# Side-chain recognition between a minibinder and RuvC

A tyrosine on a loop between helices is the landmark of this site on the crossover junction endodeoxyribonuclease RuvC from the Parcubacteria group. A glycine precedes it, and the following helix presents glutamines, methionines and an isoleucine.

Target sequence: MRYLGIDPGTTLVGYGVLDKQKNALSLVSYGCLDLPKTKKQNERLFYIKKRLKELLEKYRPDFVSMEKIFFQKNAKTVIEVAQAQGVIIAECESLGLPVCMFTPLEVKVAATGYGRAEKKQVQQMVKMILKMAEIPRPDDAADALALAICLAQTSMSLKK

Starting minibinder, 75 residues: MTVKEKALYYLRDQLRSKKEHKRFGDFNAKVTREERGKLSDKEFADKMATFRGIADANANAIALLKEMIAFVEAL

Predicted structure:
């Protein structure tokens, strides 16, 4: 089974791809979508859709994960992230690709067994679980890999 | 998959997860010991209790999961 984590931020969109075979997790790829430098949100959303389609065709994941969004004081940032999430959900739905949403607490527990883990502690566990030489960078890509790990640990219960 | 095969797959996946969570506890207990000079006695004791507690709880779960796997394998 192949799992995709995707983490749309205000600037970067991180992704992480891993395989699970015989209960073993292995890294396939990670990084950020190649998006143009633009202040126009509509243009950014178009390229998110385009680069996501290319990513899905290349890796052909079985499941996708994203983080649940929570309202914050910065309403513009929340709206922009939610718009990006909507584009990702719609593209995955058009391909019949299941998308699972996780809270920050669920991701921390999945990666570390400890709901009060710090972000850097989660990233250290991503490195250790996936046997990486270094902690993955940038943070958006590391967070996307943590989402993929969380998804891989819960995917058996998500089968219809 | 048979019911037996599904049960073994689930138990082995839980075993892998508990081993990873034990590694988290062990690693951060080590980091806490390495940082001893930067911590008050209370901070050190609290952190060690937390991470040793996580490691020990997962060690107990690992032992139980191994017994459960052996039982199911023998069915």

Every structure and binding effect described here is computed, with no measurement behind it.

The binder's first helix supplies most of the interface, running from target K20 and N23 to the loop bearing target Y114 and the helical stretch from Q121 to I129. The binder's second helix meets target Y114. Each variant is built on the best design so far and compared with it.

## H21S

Predicted binding is sharply reduced by H21S. Binder H21 hydrogen-bonds to the backbone of target V109, A110 and G113 and rests against T112 and G113. With serine, the binder cannot be placed reliably. Serine is probably too short to reach the backbone groups exposed where the target helix ends.

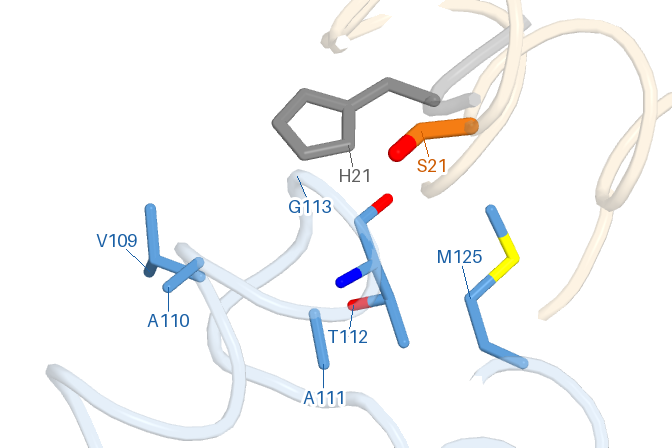
H21S is shown with the old side chain in gray, the new one in orange, and target residues including V109, A110, T112 and G113 in blue. Only one of the repeated predictions is pictured each time, with dashes for its possible hydrogen bonds; only those that persist from model to model count as bonds in the text.

## R23M

R23M brings a large predicted gain and is carried forward. Both side chains lie against target M128, so the partner stays the same. A flexible, nonpolar methionine plausibly suits this hydrophobic surface better than arginine, whose charge is costly to withdraw from water.

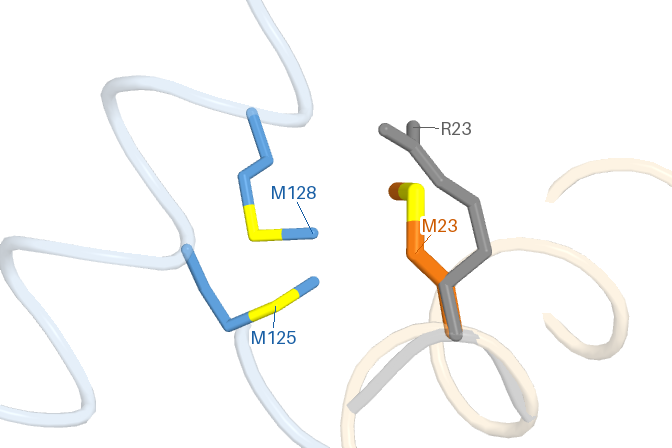
R23M appears beside target M125 and M128.

## Y9T+M23F

With Y9T+M23F, predicted binding is essentially unchanged, and neither substitution is kept. Binder T9 retains the backbone hydrogen bond to target N23 while shifting its packing from N23 to M156. Binder F23 reaches target M125 as well as M128, which gains contact with binder E20 and loses it with F27. Contacts seem to be redistributed without net benefit.

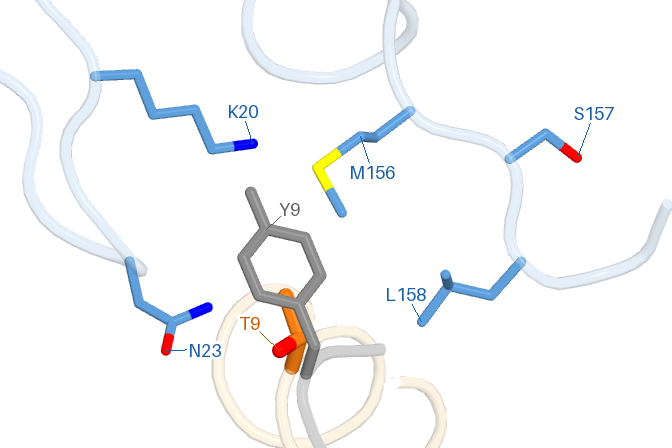
Y9T is shown with target residues including N23 and M156.

## R12T+F27N

R12T+F27N ranks far lower and is dropped. Beforehand, binder R12 only grazes target N23, whereas F27 covers target Q124 and M128. The variant has no dependable modelled arrangement. Exchanging the ring for a small polar amide is the likelier cause, although the pair does not separate the two effects.

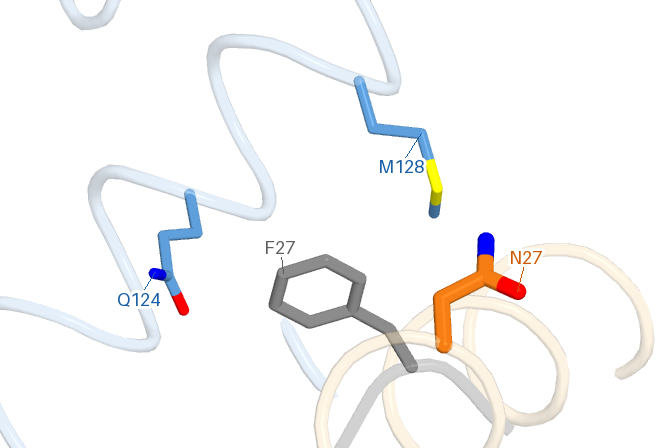
F27N appears with target Q124 and M128.

## E20N

E20N outperforms the best design so far in silico and takes its place. Binder N20 keeps the contact with target I129 but gives up glutamate's hydrogen bond to target Q153, which now bonds to binder R16. Removing a negative charge from beside a nonpolar isoleucine may account for the gain.

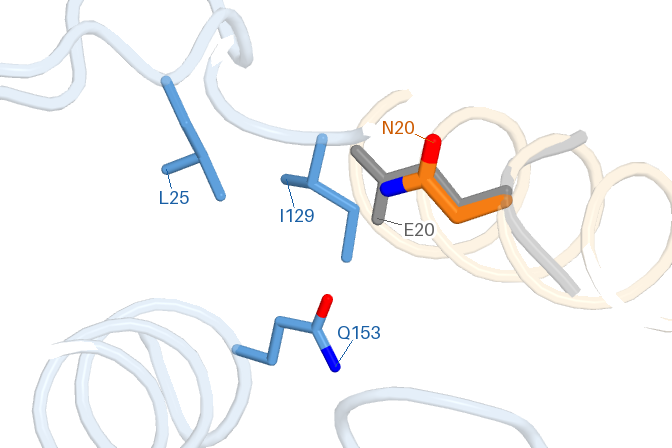
E20N is shown among target L25, I129 and Q153.

## S17I+F51Y

Predicted binding is improved by S17I+F51Y, and both substitutions are retained. Binder I17 settles against target Q153, which serine hardly reaches, while binder R16 loses its bond to that glutamine. On the second helix, the hydroxyl of binder Y51 turns a glancing contact with target Q121 into a hydrogen bond. Either change, or both, could supply the benefit.

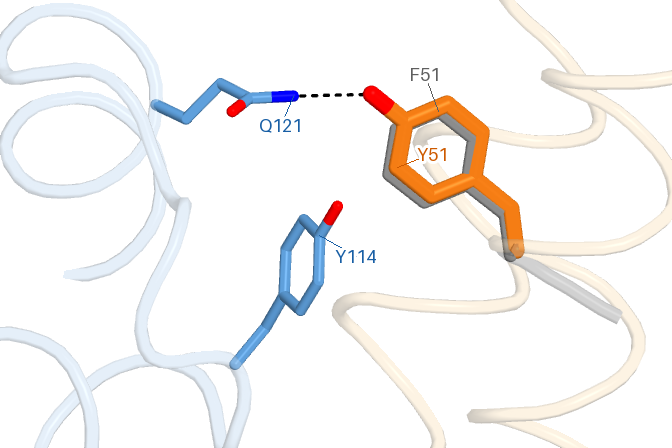
F51Y appears with target Y114 and Q121.

## Y9D

Y9D ranks about level with the best design so far and is not adopted. The backbone hydrogen bond to target N23 survives, but N23 loses both the tyrosine's packing and its hydrogen bond from binder D13. These lost interactions apparently contribute little.

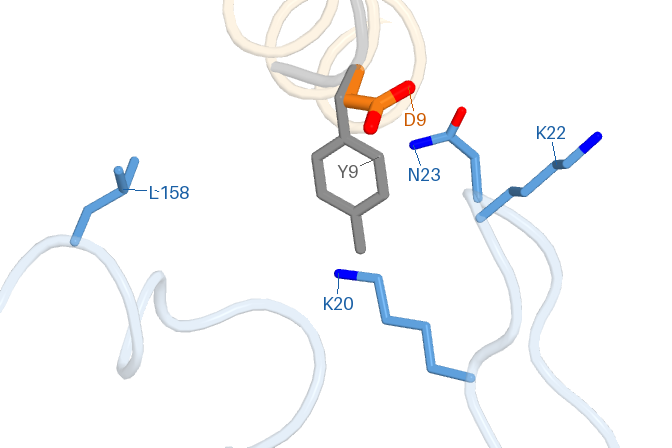
Y9D is shown near target K20, K22, N23 and L158.

## Y10L+F24W

A large predicted loss follows Y10L+F24W, so the pair is discarded. Binder Y10, initially against target M156, has no stable partner by this stage, and leucine merely brushes target S155. Binder F24 sits among target T112, Y114, Q121 and M125, and tryptophan keeps these neighbors while adding A117. Binder N20 and M23 both gain contact with target M125, and N20 leaves target I129. The larger ring may disturb the seating of the helix, though Y10L could also contribute.

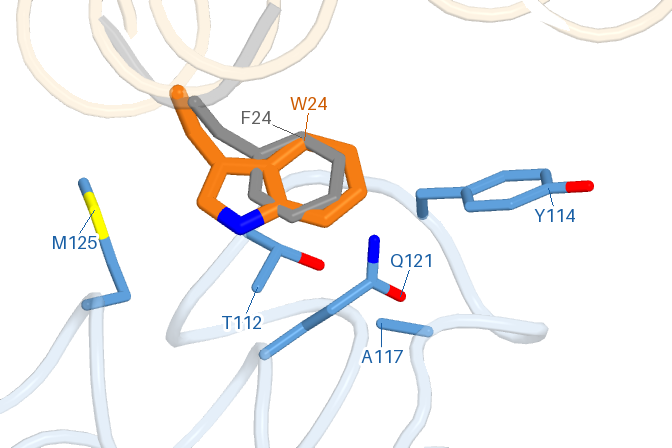
F24W appears among target T112, Y114, A117, Q121 and M125.

## F27Y

F27Y makes no appreciable difference to predicted binding, and phenylalanine stays. Either ring lies across target Q124 and M128. The added hydroxyl finds no hydrogen-bond partner on the target, suggesting that the shared aromatic surface does the work.

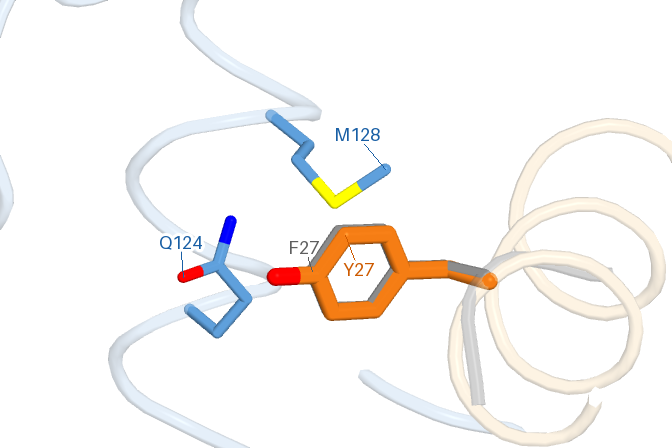
F27Y is shown beside target Q124 and M128.

## R12Y

The ranking holds steady with R12Y, which is not carried forward. Tyrosine, like arginine, only skims target N23. Trading a positive charge for an aromatic ring with so little effect is consistent with a position on the margin of the interface.

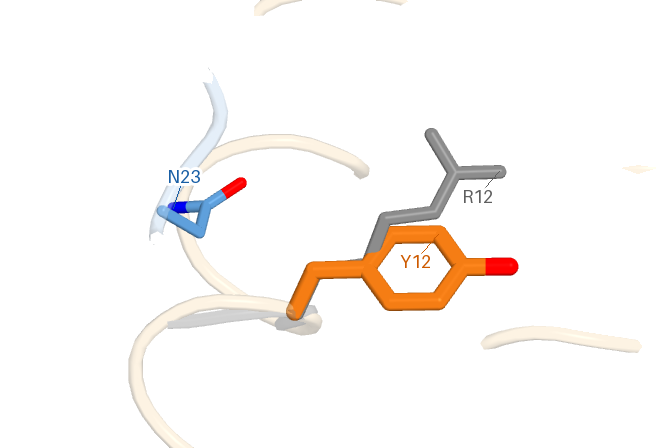
R12Y appears next to target N23.

## F24L

F24L underperforms badly in silico, and phenylalanine is retained. Leucine still meets target T112 and M125 but loses Y114 and Q121, and the hydrogen bond from binder N28 to target Q121 also disappears. Hydrophobic character alone seems insufficient here. The flat phenyl ring spans the space between the target's loop and helix in a way that the shorter, branched side chain does not.

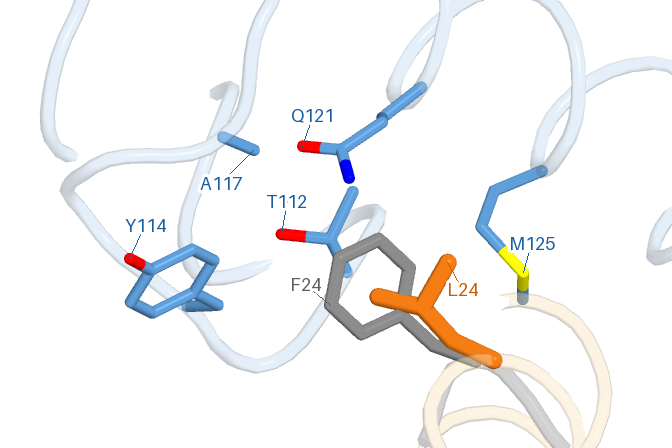
F24L is shown with target T112, Y114, A117, Q121 and M125.

## I54Y

I54Y ranks lower and is set aside. Binder I54, on the second helix, leans on target Y114. Tyrosine instead contacts target G113 and hydrogen-bonds to its backbone. The new bond apparently fails to repay the loss of nonpolar packing, perhaps because polar groups must give up water before they can pair.

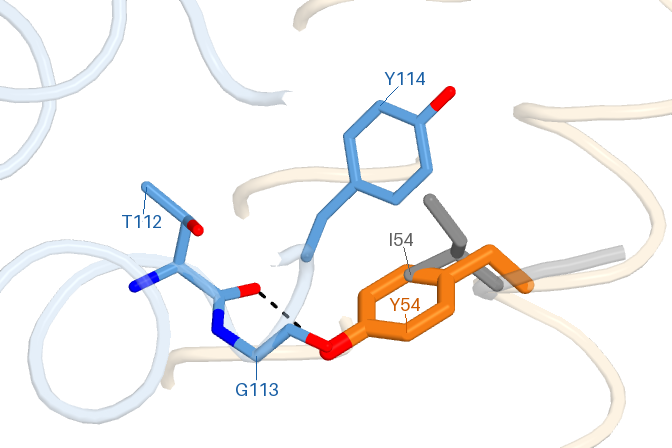
I54Y appears alongside target T112, G113 and Y114.

## R16S+T50Y

Predicted binding is reduced with R16S+T50Y, and neither substitution is kept. Binder S16 preserves the hydrogen bond to the backbone of target N23. It loses arginine's contact with target L25, but also removes a positive charge from near target K20. Binder T50 rests against target Y114, whereas the bulkier tyrosine makes only faint contact with target Y114 and R116. Both positions give up packing, so this variant alone cannot assign the loss.

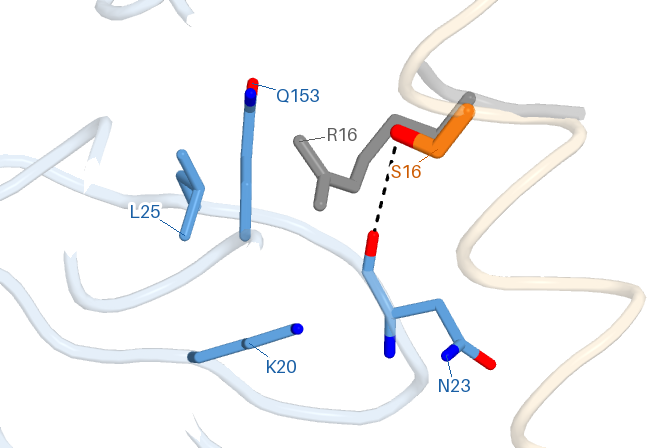
R16S is shown with target K20, N23, L25 and Q153.

## Y10E+Y51V

Y10E+Y51V produces a large predicted loss and goes no further. Binder E10 scarcely reaches target S155 and S157, replacing a tyrosine with no lasting contact. Valine at binder position 51 forfeits the hydrogen bond to target Q121 and has no stable contact in its place. That is the more visible explanation, but both variants that replace binder Y10 fare poorly, so a role for this tyrosine that its contacts do not reveal remains possible.

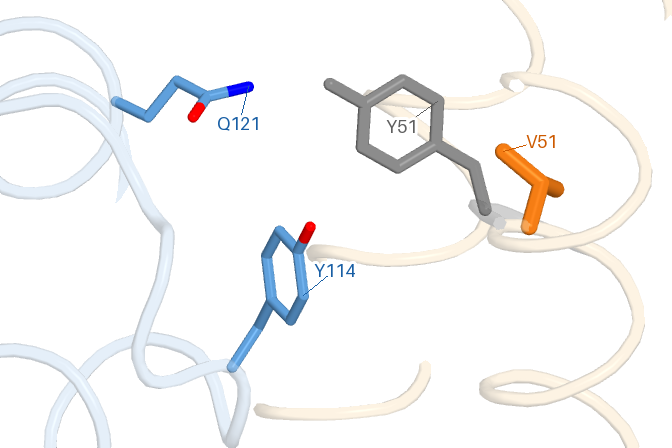
Y51V appears with target Y114 and Q121.

## R16A

R16A leaves predicted binding about where it was, and arginine remains. Alanine loses the hydrogen bond to the target N23 backbone and the contact with target L25. Relief of repulsion from target K20 may offset those losses. This tolerance of a small residue points toward T50Y as the costlier half of R16S+T50Y.

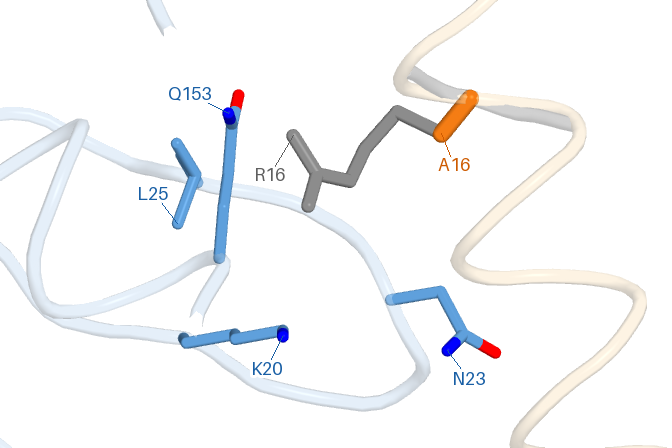
R16A is shown near target K20, N23, L25 and Q153.

## N28Y+T50M

Neither a clear predicted gain nor a loss comes from N28Y+T50M, and the pair is not adopted. Binder Y28 replaces asparagine's hydrogen bond to target Q121 with packing against Q121 and Q124. Binder M50 maintains threonine's contact with target Y114. The new surface may compensate for the lost bond, though opposing effects of the two substitutions could also cancel.

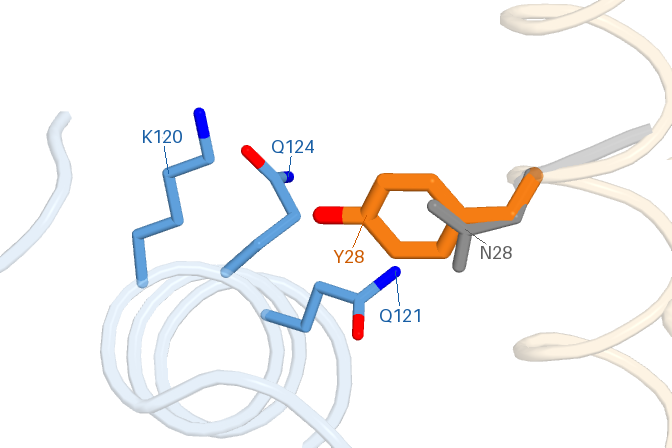
N28Y appears beside target K120, Q121 and Q124.

## R16Q+N20R

R16Q+N20R performs on a par with the best design so far in silico, so that design stands. Binder Q16 retains only a slight touch on target N23. Binder R20 takes over the hydrogen bond to the N23 backbone and the contact with target L25, while keeping I129 and bonding to Q153. An arginine one helical turn along thus seems able to serve much the same role.

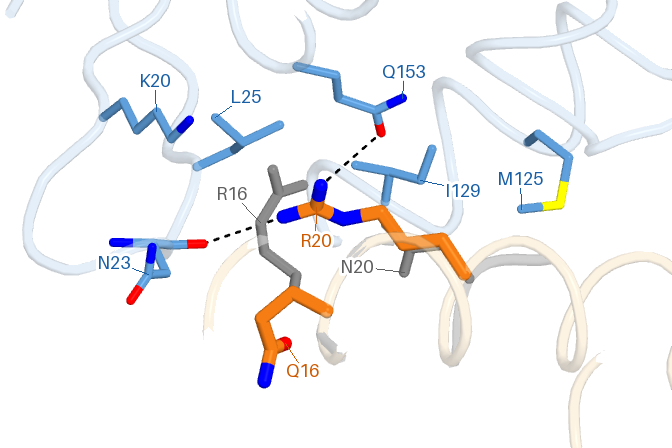
R16Q+N20R is shown with target residues including N23, L25, I129 and Q153.

## The design with S17I+E20N+R23M+F51Y

The best design overall carries S17I+E20N+R23M+F51Y. It ranks far higher than the start, and its interface is predicted with confidence.

Final sequence: MTVKEKALYYLRDQLRIKKNHKMFGDFNAKVTREERGKLSDKEFADKMATYRGIADANANAIALLKEMIAFVEAL

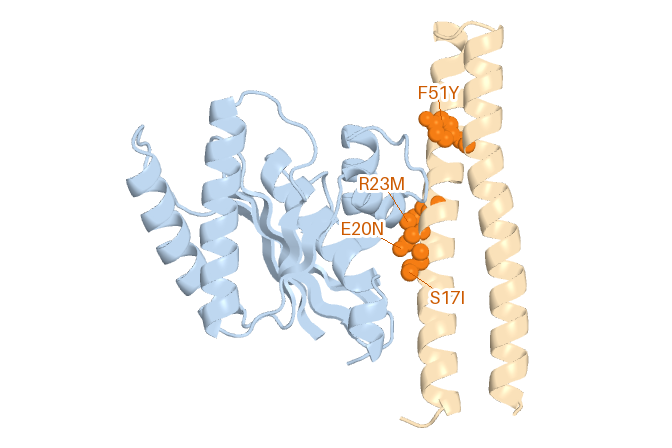
The whole final complex has the target in pale blue, the binder in pale orange, and the side chains changed by S17I+E20N+R23M+F51Y as orange spheres.

## What the target wants from a binder

The predictions favor an interface built around binder H21 and F24. The histidine bonds to the target backbone at V109, A110 and G113, and the phenyl ring fits among target T112, Y114, Q121 and M125. Beside them, target M128 is best matched by a nonpolar residue such as methionine at binder position 23, with phenylalanine or tyrosine at 27.

Around this center, the modelled preference is for asparagine over glutamate at binder position 20, and for binder I17 and Y51 together, facing target Q153 and Q121. Binder positions 50 and 54 appear best filled by side chains that stay against target Y114, as threonine and isoleucine do. Binder positions 9, 12 and 16 allow more freedom.

The computed results argue against shortening binder H21 to serine, replacing F24 with leucine, or placing arginine at 23 or tyrosine at 54. Evidence from paired substitutions also counsels caution with F24W, F27N, T50Y, Y51V and the replacement of binder Y10. At this site, the predictions reward matching shape and polarity more dependably than added bulk or an extra hydrogen bond.